Editing a minibinder against a Veneridae universal stress protein

The target was an Sll1388-like universal stress protein from Veneridae: MAEGNAQRKVLIAMDGSKHATGAFEWFVKNMYKDSDTVIMVYCAESGDNLIQFSQLENPSVIPTMIAEHDKEVQKVLQTIDDIAKKHKVEHTVERLHQPAGESIVKAARDHKADIIVCGTRGLGVIRRTIMGSVSDYIVHHSHVPVLVCKLEDVTSE

The starting design was a 90-residue minibinder: MIIVLLDGEELEPVLQSEDPDKPFVFWSADDVKALALISDGYAEIFVASTKPFRVRDEDGNVLERIDDADPGQAGFYFESPDVTISIDLL

Predicted starting complex, target first:
Amino acid sequence: MAEGNAQRKVLIAMDGSKHATGAFEWFVKNMYKDSDTVIMVYCAESGDNLIQFSQLENPSVIPTMIAEHDKEVQKVLQTIDDIAKKHKVEHTVERLHQPAGESIVKAARDHKADIIVCGTRGLGVIRRTIMGSVSDYIVHHSHVPVLVCKLEDVTSE
Amino acid sequence: MIIVLLDGEELEPVLQSEDPDKPFVFWSADDVKALALISDGYAEIFVASTKPFRVRDEDGNVLERIDDADPGQAGFYFESPDVTISIDLL
């Protein structure tokens, strides 16, 4: 009985950016069906604040760096949950580990998702430009259709 | 439990967390630094050096770096909180 649900499963990659939020909102407005099961995933970076650990002279700051990273991750997960609730979307939120592209594709396979939804990155120079490295990986390695939303005007102005 | 060897010799942690909710371990020896973060049965281990290096698992297999945009730094992901790695300076 548990495997008998034939509803569409939509995996939405949330990276904490406005581009990812815009992709979610576009999907909800234009493609979402009440019968959909939505799985929102966030692959936390190992830490922009941890990227400099190799330059540390004083290791006593490492606990603070890790605590700040964890607090940032929890804030993003809560924001994702709030966004979905605001739009009244039945959903789950799942934290993934690096590497982001591989983990998102794996999560889609594990959940038997029918589609992956993601946004674009790197639009600062050219408005109609190339996907970020994560979305590029997803497009090239996904076993299911990928919807890439270009919503640069969402974050402008 | 994370064990790190450098050129065959086990390193002693320089700093490690006693908080079971935020476990980490940090090693520093000469030209190598390593940081391990343990969460929900996973370990993320970052290794950095000013010298070329490779990392092997406990079976001796050379581990592939995850997207190394920073040439002096590599990250490794393990689906276990108990990991042994060997760092070889080249």
């Amino acid at each position: 009985m548990a495997e008998g649900n034939a509803q569409r499963k939509v995996l939405i990659a949330m990276d904490g950016s406005k581009h990812a939020t815009g992709a979610f909102e576009w999907f909800v407005k234009n493609m979402y069906k009440d019968s959909d099961t939505v799985i929102m995933v966030y692959c936390a970076e190992s830490g922009d604040n941890l990227i400099q650990f190799s330059q540390l002279e004083n290791p006593s700051v490492i606990p603070t760096m890790i605590a700040e990273h964890d607090k940032e991750v929890q804030k993003v997960l809560q924001t994702i949950d709030d966004i979905a609730k605001k739009h009244k979307v039945e959903h789950t939120v799942e934290r993934l580990h690096q590497p982001a592209g591989e983990s998102i594709v794996k999560a889609a396979r594990d959940h038997k998702a029918d589609i992956i939804v993601c946004g674009t990155r790197g639009l600062g120079v050219i408005r109609r430009t190339i996907m970020g490295s994560v979305s590029d990986y997803i497009v090239h390695h996904s076993h299911v259709p990928v919807l890439v939303c270009k919503l640069e005007d969402v974050t402008s102005e | 439990m994370i064990i790190v060897l450098l050129d065959g010799e086990e390193l002693e942690p320089v700093l490690q967390s006693e908080d079971p909710d935020k476990p980490f371990v940090f090693w520093s020896a000469d030209d190598v630094k390593a940081l391990a973060l343990i969460s929900d049965g996973y370990a993320e281990i970052f290794v950095a050096s000013t010298k070329p290096f490779r990392v092997r698992d406990e079976d001796g297999n050379v581990l592939e770096r995850i997207d190394d945009a920073d040439p002096g730094q590599a990250g490794f992901y393990f689906e276990s909180p108990d990991v042994t790695i060997s760092i070889d300076l080249l």

The site combined a greasy helical patch, including target F53, P59, I62 and I66, with more polar loops around target S46 and H97. The binder faced it with side chains projecting from several strands. Every structure and outcome below was computed rather than measured, so all are unverified predictions. Each round edited the best design so far, called the parent, and edits always refer to binder residues.

Round 1 tried F24->Q + F46->A + Q73->A. F24 had rested on target I62, P63 and I66, F46 on target S46 and F53, and Q73 had hydrogen-bonded to target S54. Predicted affinity diminished versus the parent. The variant could not be placed reliably, plausibly because two rings covering the greasy patch were gone.

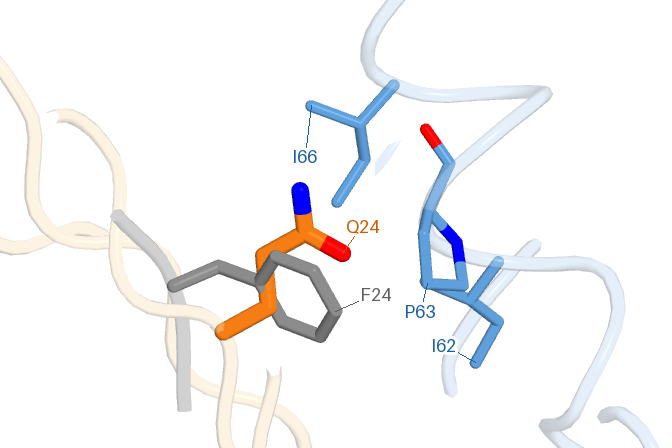
F24->Q beside target I62, P63 and I66, with the old side chain gray, the new one orange and target residues blue. In every panel, a dashed line is a polar contact in that particular model; only those that persist from model to model count as bonds in the text.

Round 2 tried L15->F + E44->R + I66->K. L15 had touched target P59 and E44 had hydrogen-bonded to target S46, while the binder's own I66 had no steady partner. This was probably a worse binder. No dependable pose emerged to show which edit was responsible.

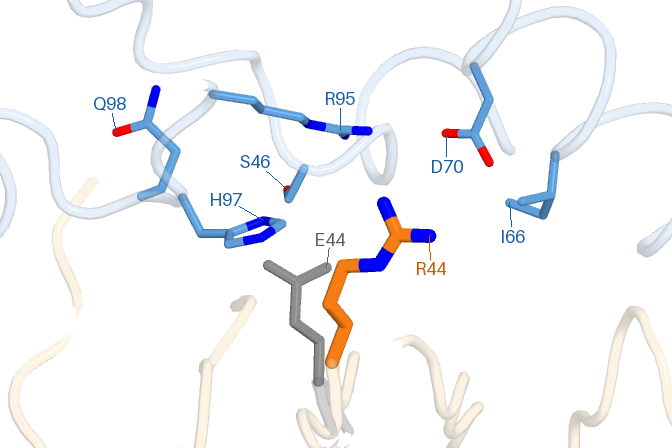
E44->R with nearby target residues, including S46, H97 and Q98.

Round 3 made one edit, K33->E. The lysine had lain against target F53 and S54 and hydrogen-bonded to the backbone of target S54 and L56. The short version: likely worse binding. The pose became uncertain. Lysine can donate hydrogen bonds to backbone carbonyls and glutamate cannot, which may explain the loss.

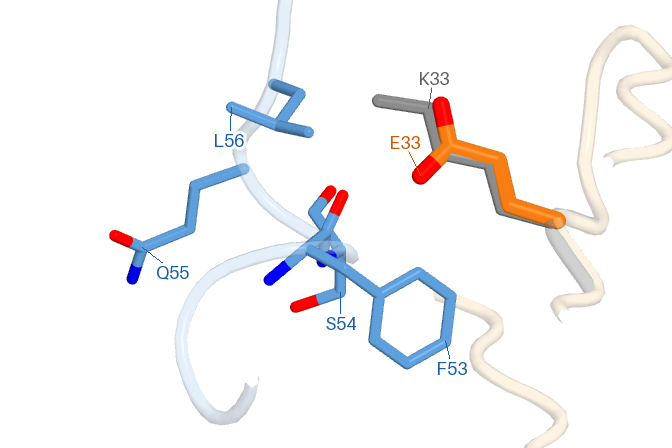
K33->E laid onto the parent's pose, beside target F53, S54, Q55 and L56.

Round 4 tried L15->D + E44->K, again replacing the partners of target P59 and S46. Modelled affinity fell below the parent's, and no clear binding arrangement remained. A charge against the proline or the charge reversal at binder position 44 could each have been costly.

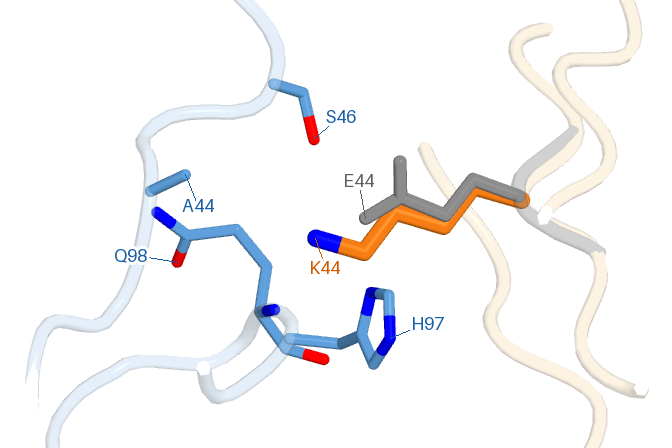
E44->K laid onto the parent's pose, near target A44, S46, H97 and Q98.

Round 5 tried F26->Y + Q73->I. F26 had sat against target F53, P59 and I62, and Q73 had its hydrogen bond to target S54. The result was probably a better binder, and it became the parent. Y26 kept the same partners, while I73 settled against target I51 and S54. Trading a polar contact for hydrophobic packing may have helped, though neither edit was tested alone.

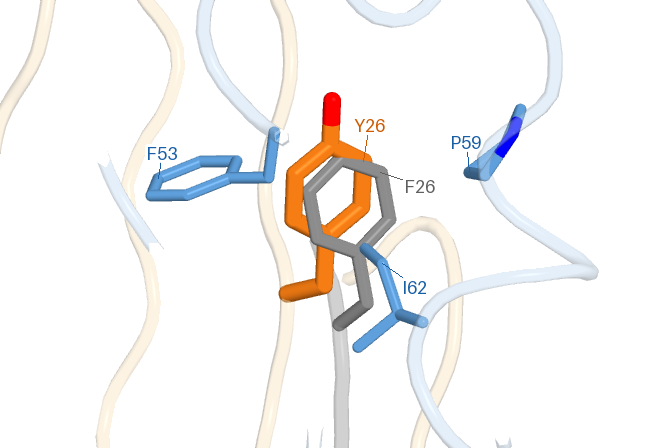
F26->Y among target F53, P59 and I62.

Round 6 tried E79->M, at a loop position with no steady target contact. In short, binding was likely better, and the edit was kept. M79 reached target P99, E102 and K106, the pose shifted, and binder F46 picked up target N49. Methionine's flexible, uncharged chain probably suited the proline ring and the carbon stems of the two charged residues.

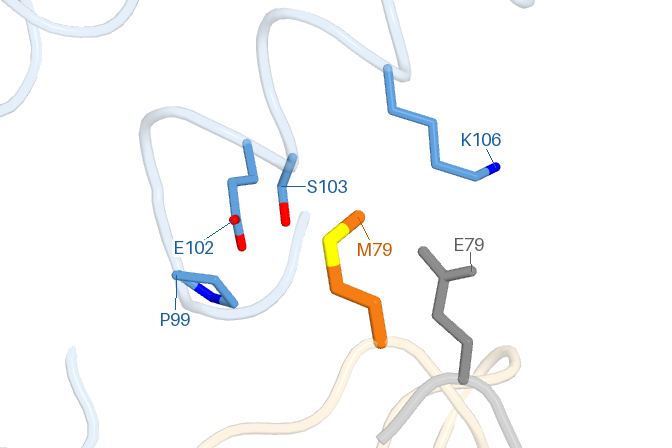
E79->M beside target P99, E102, S103 and K106.

Round 7 tried S39->Y + G72->N + Y77->F. S39 had only grazed target H97, G72 had no steady partner, and Y77 by now lay on target S46, Q98 and P99. Predicted affinity improved over the parent, and all three edits carried forward. Y39 packed against target H97, F77 kept the old contacts, N72 stayed unengaged, and binder K33 gained packing with target S54. A ring against the histidine was a plausible contributor, but it was not isolated.

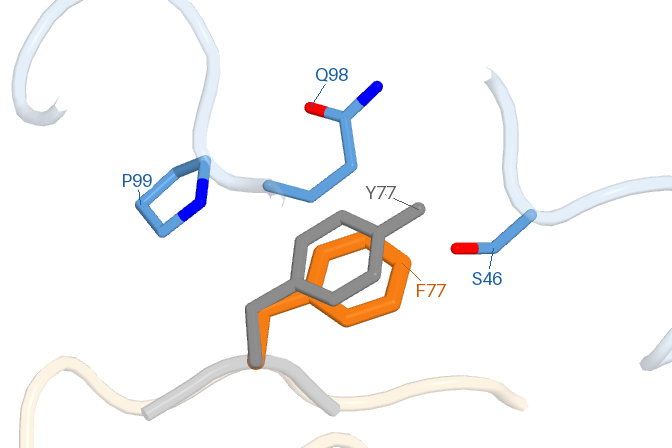
Y77->F beside target S46, Q98 and P99.

Round 8 tried Y39->F + Y42->F. Both tyrosines had touched target H97, and Y42 also reached target S103. This was probably a worse binder. Both rings stayed on the histidine, but the serine contact went, as did binder K33's packing on target S54. Since only hydroxyls were removed, at least one probably suited this polar edge.

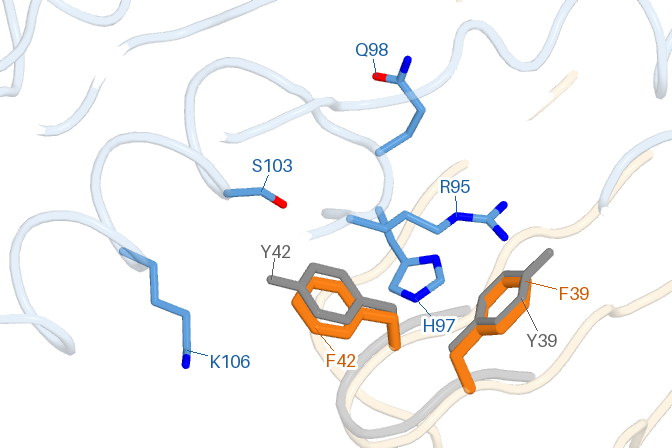
Y39->F and Y42->F near target H97, Q98 and S103.

Round 9 tried F24->Q + W27->R + I73->A. F24 had covered target I62, P63 and I66, I73 now touched target L50 and S54, and W27 had no steady target contact. The short version: likely much worse binding, with no trustworthy pose. As in round 1, stripping hydrophobic cover from the helical patch was a reasonable suspect.

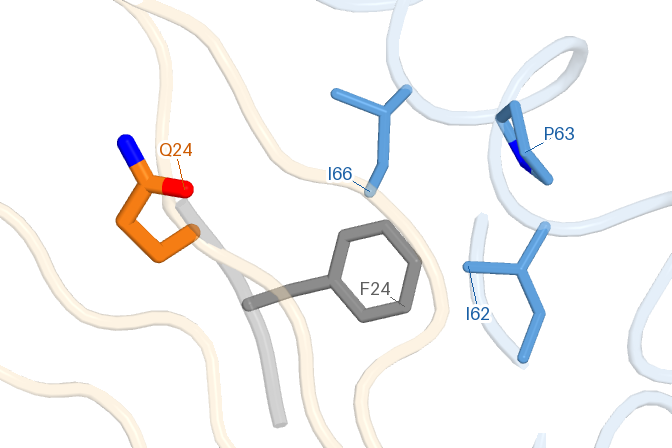
F24->Q facing target I62, P63 and I66.

Round 10 tried A69->D, in a loop where the alanine made no lasting contact with the target. Predicted affinity stayed about level, and the parent was retained. D69 found no steady partner either, which probably explains why the added charge mattered little.

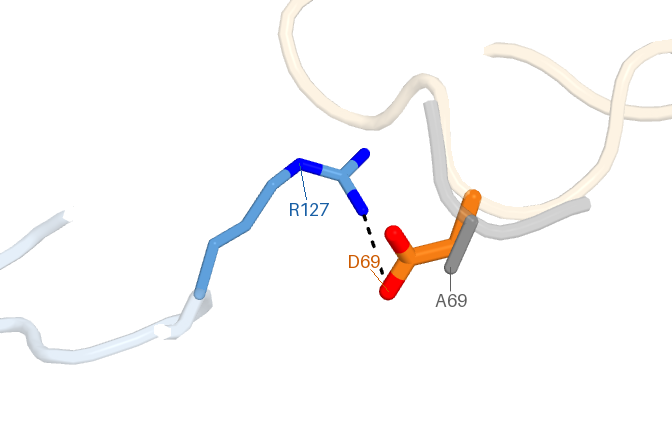
A69->D shown with target R127.

Round 11 tried R54->E + I73->V + M79->E. Binder R54 had no steady partner, I73 had touched target L50 and S54, and M79 had lain across target P99, E102 and K106. This was probably a far worse binder. E54 remained unengaged, V73 touched target I51, and E79 merely brushed target K106. Other contacts were both gained and lost. Undoing round 6 likely accounted for part of the drop.

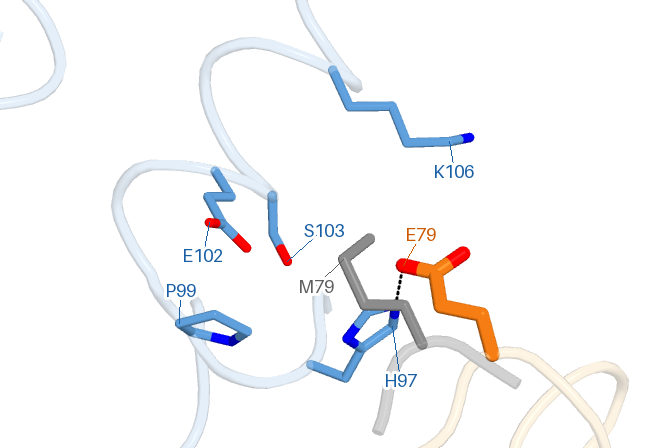
M79->E near target P99, E102 and K106.

Round 12 tried K33->L + Y42->F. K33 had hydrogen-bonded to the backbone of target F53, S54 and L56, and Y42 had leaned on target H97 and S103. Computed affinity fell sharply versus the parent, and the placement became unclear. Leucine's side chain cannot make those hydrogen bonds, a likely cost, although the lost tyrosine hydroxyl may have added to it.

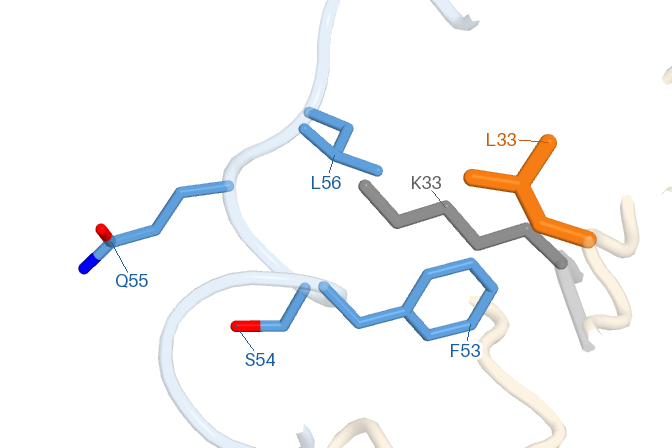
K33->L beside target F53, S54, Q55 and L56.

Round 13 tried Y42->T + D68->T. Y42 had contacted target H97 and S103, while D68 had no regular partner. This was probably a better binder, and it became the parent. T42 only skimmed the target, but T68 met target I51. Binder L37 gained target L50, and binder E44 packed against target Q98 and hydrogen-bonded to its backbone, while binder K33 and F46 gave up some contacts. The smaller residue at 42 may have let E44 approach, or the new loop contact may have mattered more.

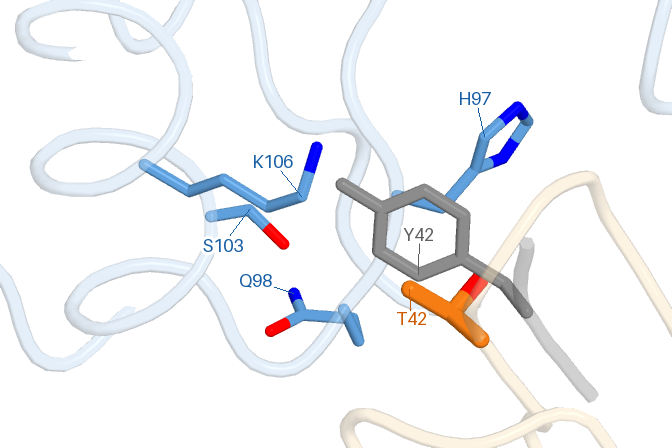
Y42->T near target H97, Q98, S103 and K106.

Round 14 tried K33->W. In this parent, the lysine touched target S54 and hydrogen-bonded to its backbone. In brief, binding was likely worse. W33 lay against target F53, L56 and E57 without that bond. New contacts appeared elsewhere, but binder Y26 and L35 both lost target F53. The bulky ring seemed to disturb its neighbors without replacing what the amine had offered.

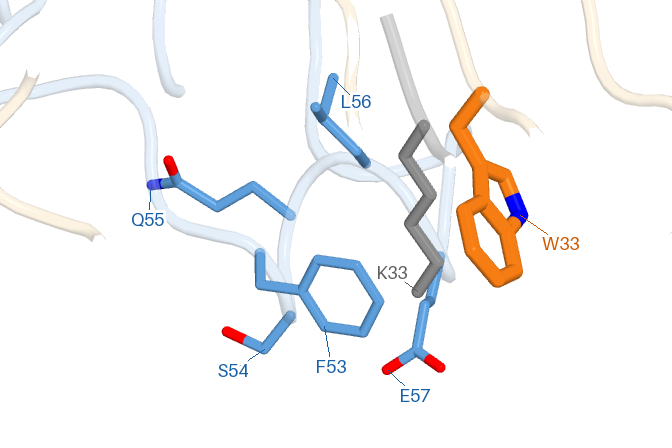
K33->W beside target F53, S54, L56 and E57.

Round 15 tried Y39->V + T42->I + I73->L. Y39 had rested on target H97, T42 had grazed target H97, Q98 and S103, and I73 had met target I51 and S54. Predicted affinity dropped far below the parent's. V39 kept the histidine, I42 had no steady contact, and L73 touched target L50 and S54. Binder L37 and E44 lost their gains from round 13, suggesting that side-chain shape here affected how the neighbors fitted.

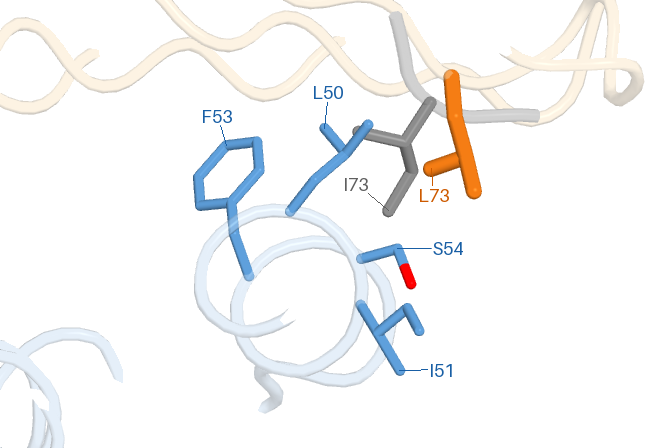
I73->L among target L50, I51, F53 and S54.

Round 16 tried E44->K + A48->F. E44 had held target Q98 through packing and a backbone hydrogen bond, and A48 had sat against target F53. This was probably a much worse binder, with no convincing pose. Lysine cannot accept a hydrogen bond as glutamate does, and a ring in place of alanine may have crowded target F53.

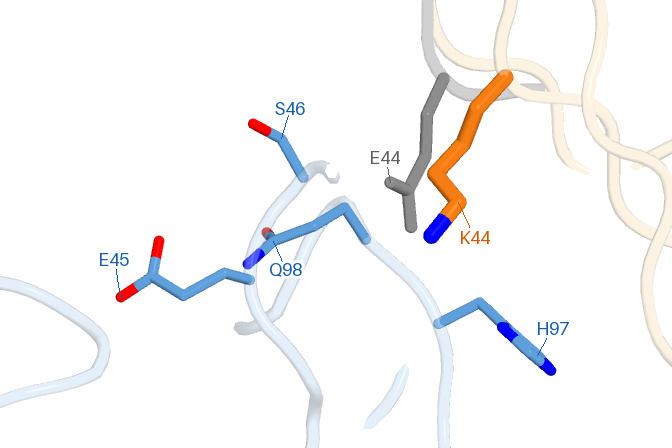
E44->K near target E45, S46, H97 and Q98.

Round 17 tried L35->K + Y39->L + F77->M. L35 had touched target F53 and I62, Y39 target H97, and F77 target Q98 and P99. The short version: likely far worse binding. The variant could not be positioned with confidence. Burying a charge in the greasy patch was one plausible cause, and losing two aromatic rings was another.

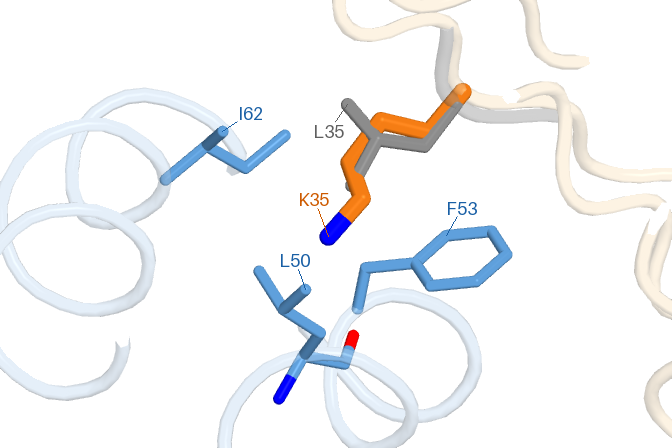
L35->K laid onto the parent's pose, beside target L50, F53 and I62.

The best design came from round 13 and was predicted to bind far better than the start, with a confidently modelled interface. It carried F26->Y + S39->Y + Y42->T + D68->T + G72->N + Q73->I + Y77->F + E79->M.

Its sequence was: MIIVLLDGEELEPVLQSEDPDKPFVYWSADDVKALALIYDGTAEIFVASTKPFRVRDEDGNVLERIDTADPNIAGFFFMSPDVTISIDLL

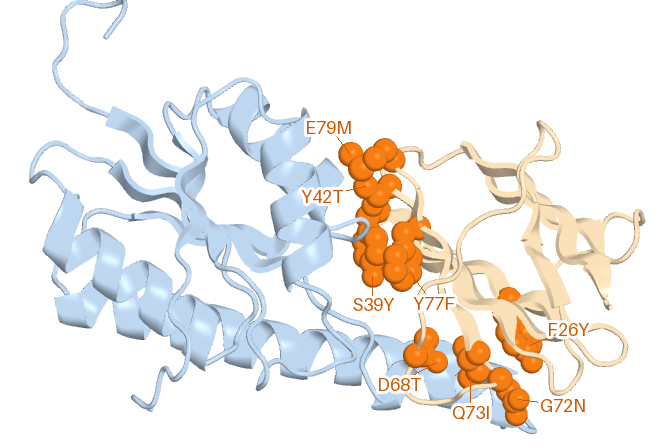
The whole final complex, with the target pale blue, the binder pale orange and side chains that differ from the start as orange spheres.

Overall, the predictions favored broad hydrophobic cover over target F53, P59, I62 and I66. The binder supplied it with aromatic rings at 24, 26 and 46, leucines at 15, 35 and 37, and a small alanine at 48, while its T68 and I73 extended the cover to target I51. Beside that patch, the predictions preferred lysine at binder position 33, bonding to the target backbone at S54.

On the more polar side, the favored design placed Y39 against target H97, a small T42 beside it, E44 at the backbone of target Q98, F77 over target Q98 and P99, and M79 across target P99, E102 and K106. The preferences for K33 and M79 rested on single edits, while the rest were inferred from combined edits and modelled contacts. The predictions argued against glutamate at binder positions 33 or 79 and tryptophan at 33. More tentatively, they disfavored positive charge at 44, bulk at 48, and polar or charged replacements for the side chains covering the greasy patch.